A nanobody against a Burkholderia multi-ubiquitin domain protein

The target was a multi-ubiquitin domain-containing protein from Burkholderia ubonensis, possibly a single domain of it: MDEQQVVDVAGGNEHHPVSIAVEVNDERVVLNERRVTGSQIKATAIAQAVPIQLSFQLILKRPGEASKVIGDDEAVTVHDGMVFKAIPADDNS

The starting binder was a nanobody of 124 residues: QVQLQESGGGLVQAGGSLRLSCAASGRTPGLDAIGWFRQAPGKEREFVATVLTEIGFIVYADFVKGRFTLSRDNAKNMVYLQMNSLKPEDTAVYYCGAFNNEYTDGEVTYEDYWGQGTQVTVSS

Predicted complex (target, then binder):
């Protein structure tokens, strides 16, 4: 082992995953990976009792910037305090 | 309707271990997620660990810090929480929770199901 790869790998002794707290529809959601897809963010929120659907459109809210739609397969680098909204896709309200 | 039954709680000394079990029964469309939550007196219920049932993706709360391990036995419809290195602050009622989405006539609804809870008490 002559590389510095240990830091980038979730394996190994007693390493635990990062914990990143974001908001989805004003609910706190914890992620254990820094890089996740839009579908993984939604599924993780559902698993933490946030009442959304996997089919909802995920939107990243950014202060002072336009909101960004996050695709289901789009990788996102997440940070503590990021704010997402999940809204019905193609809703005919 | 899904019914959830927890077991395995009890009294343990700090540094000790417990294994919680959750039996899921009943027949509804497949569950999207199942896992563990806890509630200490005077506090809000908080997420502990869950698994996305389709892909086996597991997420833990930040306070777990590698001390708890969620596992499951799909053949028996069982979900387990192995709790090691227990601390007095882990004292709480632990609930099994299950969540799914149902598609009905162009509308999707979120459903949640909860067990009765099992007490875990960690003495110092």
């Amino acid at each position: 082992m002559d590389e510095q790869q240990v830091v980038d790998v979730a394996g190994g002794n007693e390493h635990h995953p990062v914990s990143i707290a974001v908001e989805v529809n004003d609910e706190r959601v914890v992620l254990n990976e820094r890089r996740v897809t839009g579908s993984q963010i939604k599924a993780t929120a559902i698993a933490q009792a946030v009442p959304i659907q996997l089919s909802f459109q995920l939107i990243l809210k950014r202060p002072g910037e336009a909101s960004k739609v996050i695709g289901d397969d789009e990788a996102v680098t997440v940070h503590d305090g990021m704010v997402f909204k999940a809204i019905p896709a193609d809703d005919n309200s | 309707q899904v019914q959830l039954q927890e077991s395995g709680g009890g009294l343990v000394q700090a540094g000790g271990s417990l294994r919680l079990s959750c039996a899921a029964s009943g027949r509804t469309p497949g569950l999207d997620a199942i896992g563990w939550f806890r509630q200490a007196p005077g506090k809000e219920r908080e997420f502990v660990a869950t698994v996305l049932t389709e892909i086996g993706f597991i997420v833990y709360a930040d306070f777990v810090k590698g001390r708890f391990t969620l596992s499951r036995d799909n053949a028996k419809n069982m979900v387990y929480l192995q709790m090691n290195s227990l601390k007095p602050e882990d004292t709480a009622v632990y609930y099994c929770g299950a969540f799914n989405n149902e598609y009905t006539d162009g509308e999707v609804t979120y459903e949640d199901y909860w067990g009765q809870g099992t007490q875990v008490t960690v003495s110092s």

The site centred on a target helix presenting Gln40, Ala43, Thr44, Ile46, Ala47 and Gln48, and on the following loop, from Ala49 to Leu54. Residues are numbered sequentially along each chain, not by an antibody scheme. Every structure and outcome here was computed, and none was tested in the laboratory.

At the start, the binder's Ala33, Thr50, Leu52 and Phe99 surrounded the target's Ala47, while framework residues Phe37 and Phe47 lay against the target's Gln48. From CDR3, Asn101 and Val108 made hydrogen bonds to the target loop, and Tyr110 rested on it. Each step was built on and compared with the baseline, the best design up to that point.

Step 1. Thr50Ser + Phe57Leu + Phe99Gly was predicted to impair binding. In the baseline, Thr50 of CDR2 and Phe99 of CDR3 both touched the target's Ala47, with Phe99 also reaching Ala49, while Phe57 of CDR2 only grazed the target's Glu33 and Thr44. The variant could not be placed reliably. All three substitutions removed nonpolar bulk, which may have left the target's small alanines poorly covered, but their effects could not be separated.

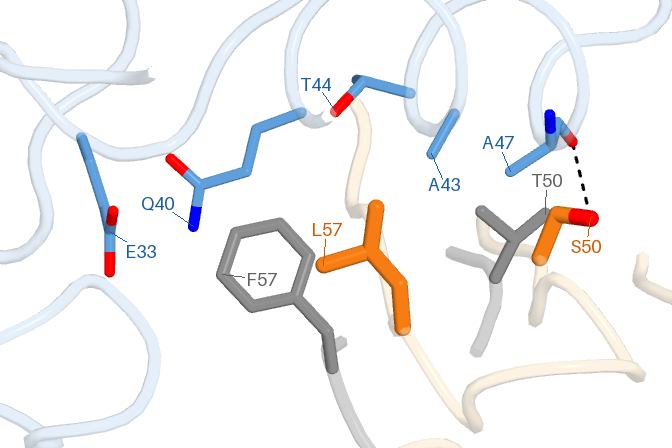
Thr50Ser and Phe57Leu near the target's Glu33, Thr44 and Ala47, with old side chains gray, new ones orange and target residues blue. The close-ups each come from a single predicted structure, whose polar contacts are dashed; a bond that most other predictions lack is treated as absent in the text.

Step 2. Leu52Ile gave a poorer predicted binder. Leu52, in CDR2, had sat against Ala43 and Ala47 of the target helix, and with isoleucine the model found no dependable arrangement. The two side chains have the same size, but isoleucine branches closer to the backbone. That shape may have suited these particular surroundings less well, although the contacts did not establish a cause.

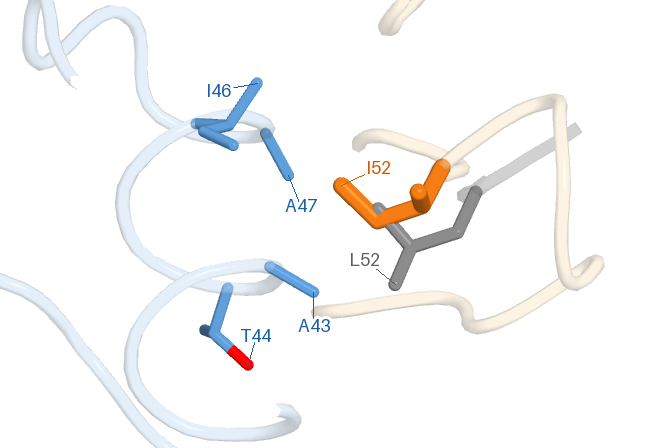
Leu52Ile beside the target's Ala43, Thr44, Ile46 and Ala47.

Step 3. With Asp32Glu + Val59Ile + Asn101Tyr, computed binding went down. Asp32 of CDR1 had only brushed the target's Ile46, and Val59 of CDR2 was similarly peripheral. Asn101, however, had hydrogen-bonded to the backbone of the target's Ile52 and Leu54 and leaned on Gln53. The new complex was too uncertain to read. A tyrosine ring cannot reproduce the compact bonding geometry of an amide, which made position 101 a plausible, unproven cause.

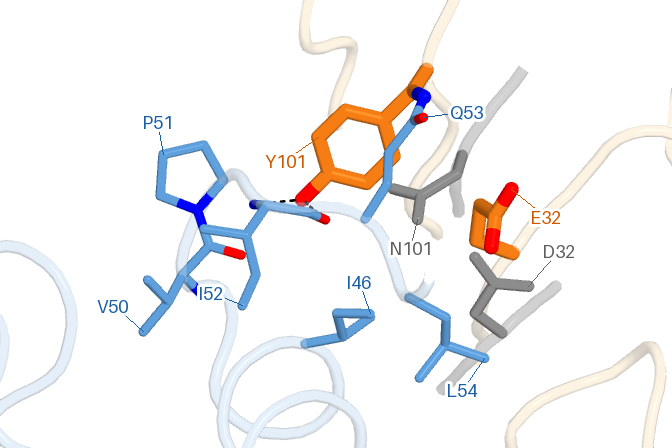
Asn101Tyr and Asp32Glu with the target's Ile46, Ile52, Gln53 and Leu54.

Step 4. Ala33Ser was predicted to be harmful. The methyl group of Ala33, in CDR1, had met the target's Ala47, and the serine variant had no trustworthy docking position. Serine adds only a hydroxyl, but burying one is costly without a hydrogen-bond partner, and an alanine side chain offers none. This spot probably needed to stay nonpolar.

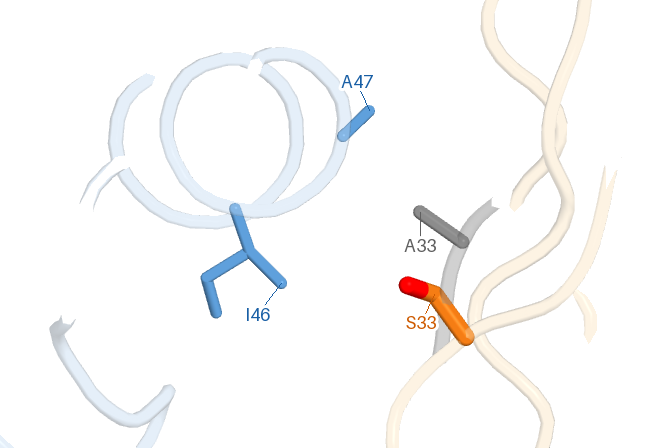
Ala33Ser next to the target's Ile46 and Ala47.

Step 5. Thr50Trp ranked worse. Thr50 had fitted against the target's Ala47, and after the substitution the binder's placement became uncertain. With several binder side chains already gathered around that alanine, there was probably no room for an indole ring. The baseline was still the starting design.

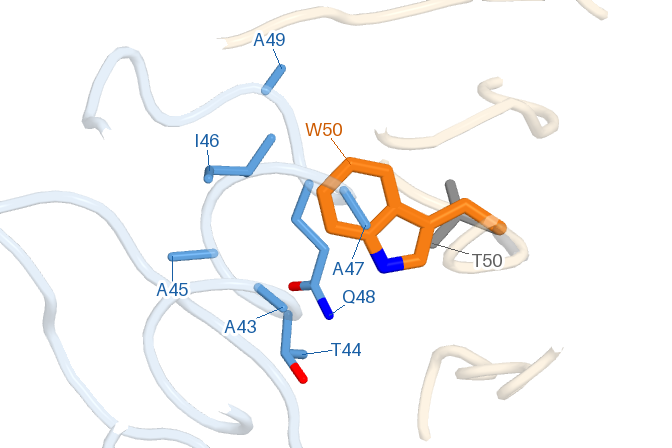
Thr50Trp, laid onto the earlier design's pose, against the target's residues from Ala43 to Ala49.

Step 6. Phe57Trp was predicted to improve binding and became the baseline. Where phenylalanine had skimmed the target's Glu33 and Thr44, tryptophan settled against Glu33, Val36 and Gln40. Elsewhere, the binder's Phe47 picked up the target's Val30, and its Trp114 picked up Ala49. The larger ring seemed to help by reaching surface at the edge of the site, where there was space for it.

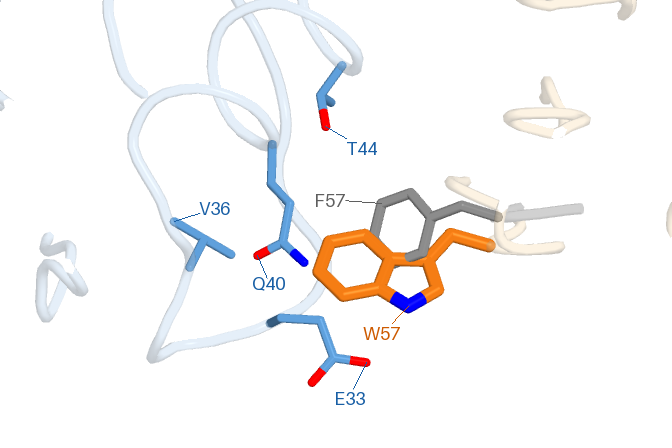
Phe57Trp with the target's Glu33, Val36, Gln40 and Thr44.

Step 7. Tyr110Asn lowered computed binding. The tyrosine had covered the target's Val50 and Pro51, whereas asparagine kept only Pro51. The binder shifted, gaining some contacts, including one from Tyr103 to the target's Phe56, but Trp57 came away from the target's Glu33 and Val36. The loss may have reflected this repositioning as much as the missing ring, and Tyr110 was retained.

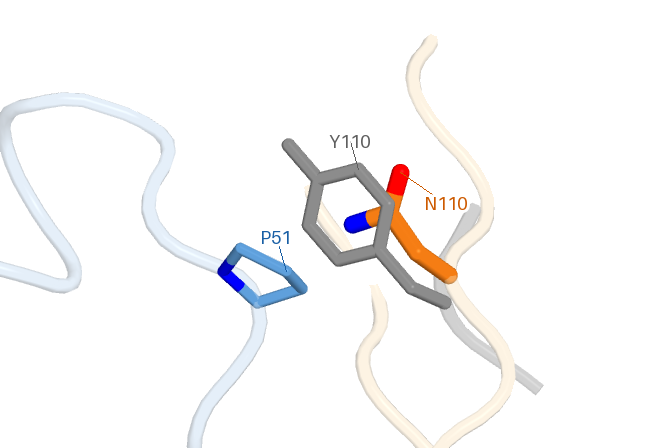
Tyr110Asn by the target's Pro51, with the old binder laid onto the new pose.

Step 8. Ile55Val + Val59Leu + Tyr110Phe left predicted binding about the same. Position 55 in CDR2, previously without a steady partner, now touched the target's Leu54. Position 59 moved from the target's Asn32 to Ala43, Thr44 and Ala47, and Phe110 lay on Ala49 and Pro51. As the binder moved, however, Ala33 lost the target's Ala47, and Phe37 lost Gln48 and Ala49. Gains and losses apparently cancelled, and the baseline stayed.

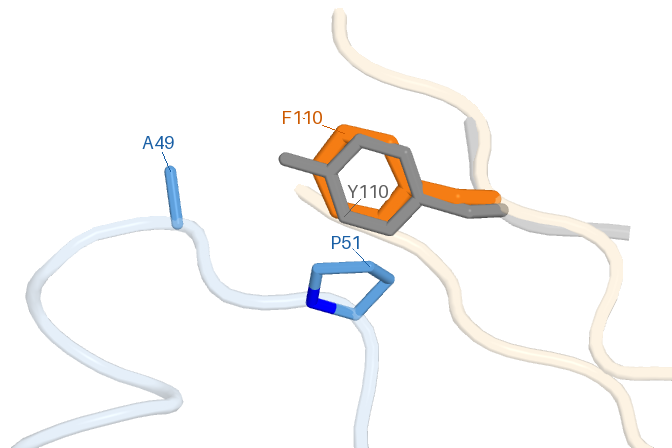
Tyr110Phe by the target's Ala49 and Pro51, with the old binder laid onto the new pose.

Step 9. Phe99Leu + Asn101Ser + Glu107Thr, all in CDR3, ranked far worse. Glu107 had no regular partner, but Phe99 had covered the target's Ala47 and Ala49, and Asn101 had bonded to the Leu54 backbone. No reliable complex emerged. Leucine lacks the flat face of phenylalanine and serine has less reach than asparagine, so the hold on both helix and loop may have suffered.

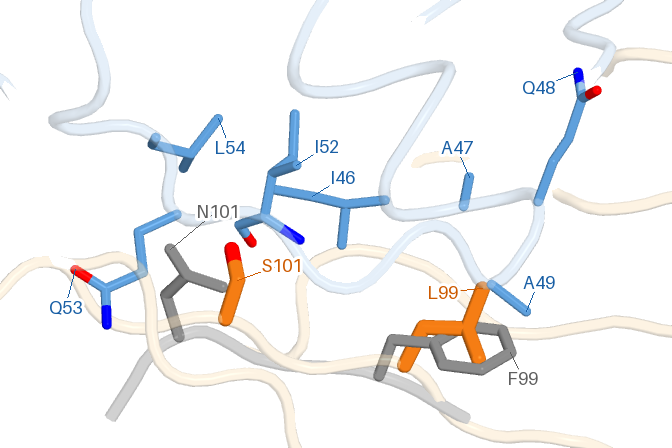
Asn101Ser and Phe99Leu, laid onto the earlier design's pose, near the target's Ala47, Ala49, Gln53 and Leu54.

Step 10. Asp32Leu + Leu52Ile + Ile55Phe gave a far better predicted binder, and all three were carried forward. Asp32 had scarcely reached the target's Leu54, but leucine packed against both Ile46 and Leu54, nonpolar residues that suit a hydrocarbon better than a charge. Phe55 found the target's Gln40, and Asn101 regained its bond to the backbone of the target's Ile52. The binder's new Ile52 touched Ala43, Thr44 and Ala47, just as leucine had. Since Leu52Ile alone had ranked worse in step 2, the other two substitutions were the likelier source of the gain, though neither was tried alone.

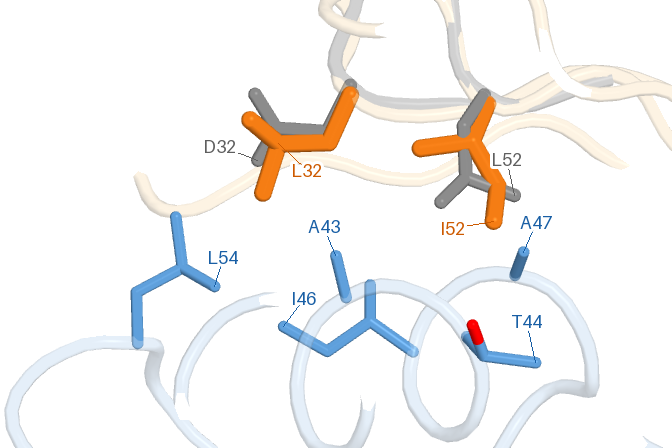
Leu52Ile and Asp32Leu against the target's Ala43, Thr44, Ile46, Ala47 and Leu54.

Step 11. Tyr110Asn, on this baseline, was predicted to be harmless, though it brought no gain and was not kept. Position 110 traded the target's Val50 and Pro51 for Gln53. The binder shifted, with Leu32 replacing its Ile52 as a partner of the target's Ala43, and Tyr103 meeting the target's Ser55. The contrast with step 7 suggested that the added packing elsewhere had made the ring less important.

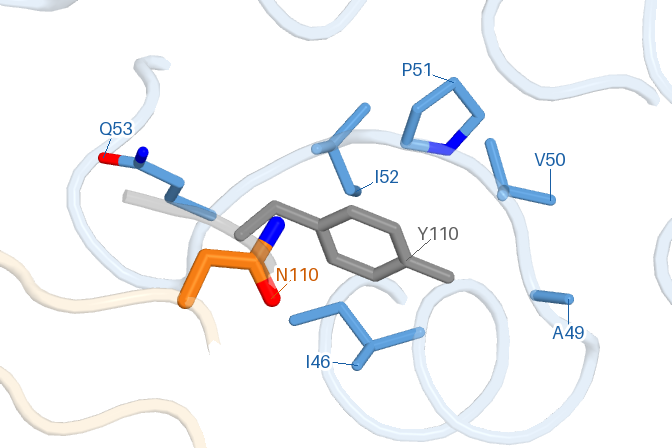
Tyr110Asn beside the target's Val50, Pro51 and Gln53.

Step 12. Trp57Thr + Val108Thr + Tyr110Phe raised computed binding and became the baseline. Thr57 gave up the tryptophan's contacts with the target's Glu33, Val36 and Gln40. Thr108 preserved both the packing on the target's Gln53 and the backbone hydrogen bond to it. Phe110 kept the target's Val50 and Pro51 and added Ala49, a nonpolar stretch well suited to a ring without a hydroxyl. No single substitution could be credited, but Trp57 had proved dispensable, perhaps because Phe55 now covered Gln40.

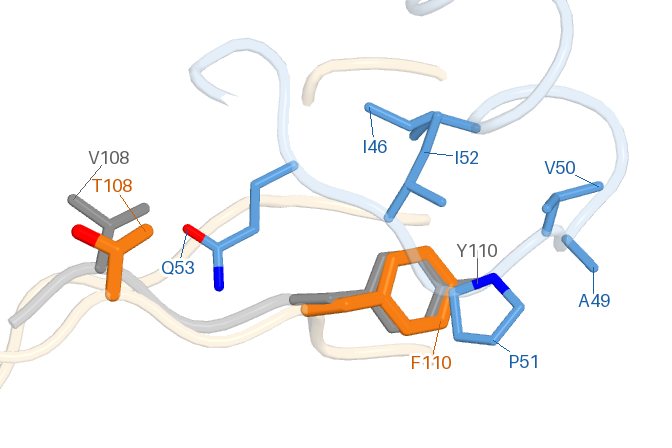
Tyr110Phe and Val108Thr along the target's Ala49, Val50, Pro51 and Gln53.

Step 13. Phe55Tyr was predicted to be neutral. Either ring rested on the target's Gln40, and the added hydroxyl made no new hydrogen bond. It may simply have faced solvent, and phenylalanine stayed.

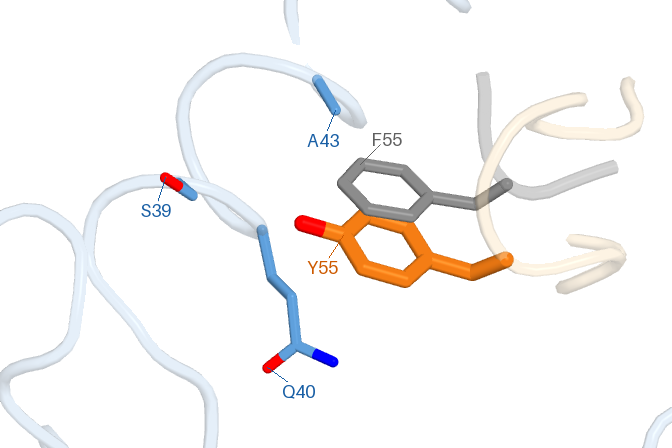
Phe55Tyr near the target's Ser39, Gln40 and Ala43.

Step 14. Thr50Tyr + Phe99Ala + Asn101His was predicted to impair binding severely. In this baseline, Thr50 hydrogen-bonded to the backbone of the target's Ala47, Phe99 spanned Ile46, Ala47 and Ala49, and Asn101 held the loop backbone. The variant could not be docked with confidence. Crowding at 50, a cavity at 99 and altered bonding geometry at 101 could each have contributed.

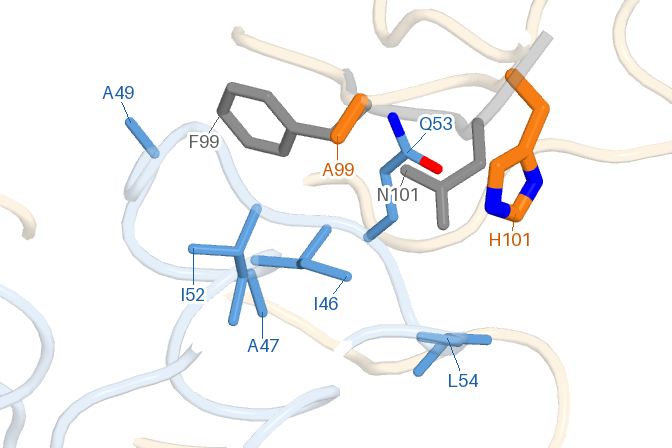
Asn101His and Phe99Ala, laid onto the earlier design's pose, with the target's Ile46, Ala47, Ala49, Ile52 and Leu54.

Step 15. With Leu32Phe + Phe99Asn + Asn101Ser, computed binding fell sharply. Phe32 kept the target's Ile46 and Leu54 and added Ala43, but Asn99 retained only Ile46, and Ser101 had no lasting contact. Thr50 lost its hydrogen bond, and Phe55 left the target's Gln40. New contacts elsewhere, such as Val59 with the target's Val30 and Asn32, apparently could not make up for losses at the centre.

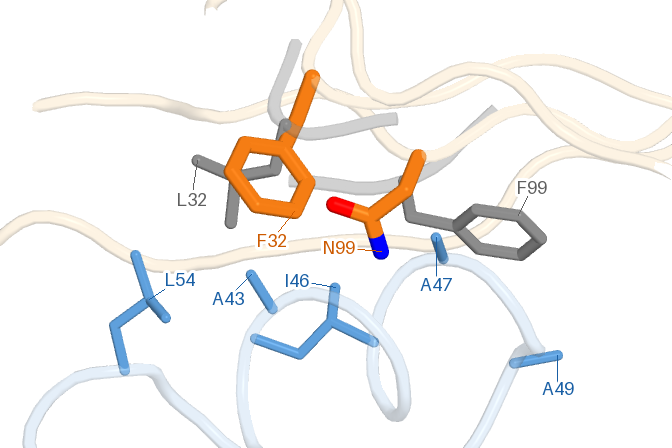
Leu32Phe and Phe99Asn near the target's Ala43, Ile46, Ala47, Ala49 and Leu54.

Step 16. Phe99Tyr + Thr108Glu + Phe110Ile was a much poorer predicted binder. Tyr99 kept the partners of phenylalanine, and Glu108 even added a hydrogen bond to the target's Ser55. Ile110, however, left the target's Ala49, Val50 and Pro51 for Ile46 and Gln53. The binder shifted, Thr50 lost its bond to the target's Ala47, and Asn101 lost its bond to the target's Ile52. The new peripheral bond seemed a poor exchange for these backbone bonds.

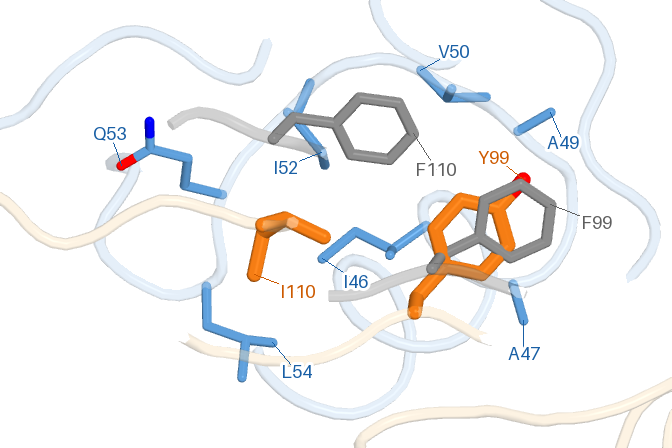
Phe110Ile and Phe99Tyr with the target's Ile46, Ala47, Ala49, Val50 and Gln53.

Step 17. Ile58Phe + Thr108His + Thr109Ala ranked worse. Positions 58 and 109 were marginal both before and after. His108 only brushed the target's Gln53, without the backbone hydrogen bond that Thr108 had made, and Thr50 lost its bond to the target's Ala47. Those losses probably outweighed the extra packing of Leu32 and Phe55 on the target helix.

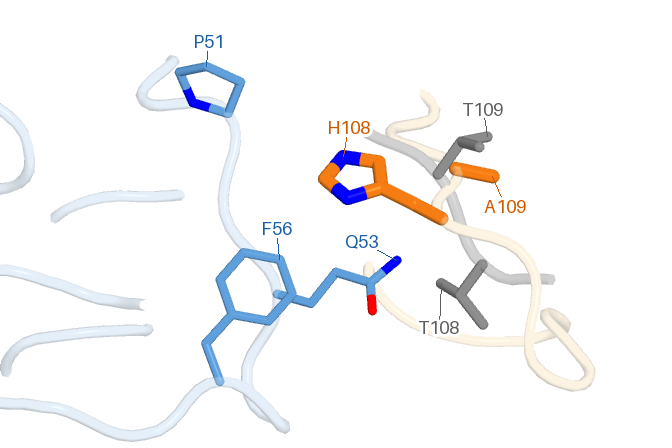
Thr108His and Thr109Ala near the target's Pro51, Gln53 and Phe56.

The best design overall came from step 12. It ranked far above the start, had a confidently modelled interface, and carried Asp32Leu + Leu52Ile + Ile55Phe + Phe57Thr + Val108Thr + Tyr110Phe: QVQLQESGGGLVQAGGSLRLSCAASGRTPGLLAIGWFRQAPGKEREFVATVITEFGTIVYADFVKGRFTLSRDNAKNMVYLQMNSLKPEDTAVYYCGAFNNEYTDGETTFEDYWGQGTQVTVSS

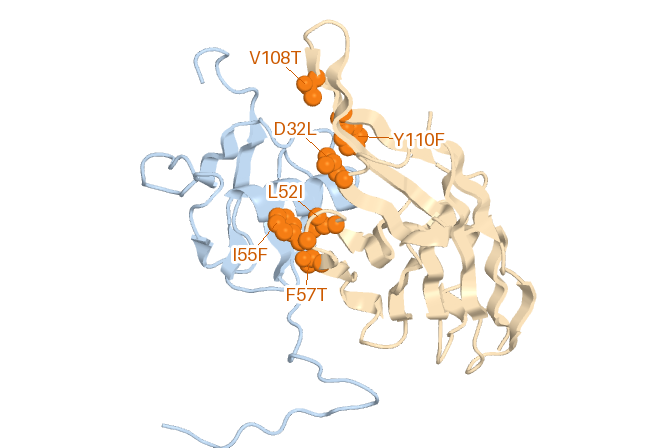
The final complex, with the target pale blue, the binder pale orange and the side chains that differ from the start as orange spheres.

Taken together, the predictions favored a close, mostly nonpolar fit around the target's Ala47. On the binder, that meant alanine at 33, threonine at 50, an aliphatic residue at 52 and phenylalanine at 99, with Phe37 and Phe47 against the target's Gln48. The top-ranked designs also had leucine at 32 for the target's Ile46 and Leu54, and an aromatic ring at 55 for its Gln40. Along the target loop, the predictions favored Asn101 bonding to the backbone and valine or threonine at 108 beside Gln53. Phenylalanine at 110 suited the target's Ala49, Val50 and Pro51, although the need for a ring there, as at 57, depended on the rest of the design.

The predictions argued against a hydroxyl at 33, a bulky ring at 50, and new edge contacts gained at the expense of central hydrogen bonds. They also favored leaving Phe99 and Asn101 alone: every variant that changed either ranked worse, though always in the company of other substitutions.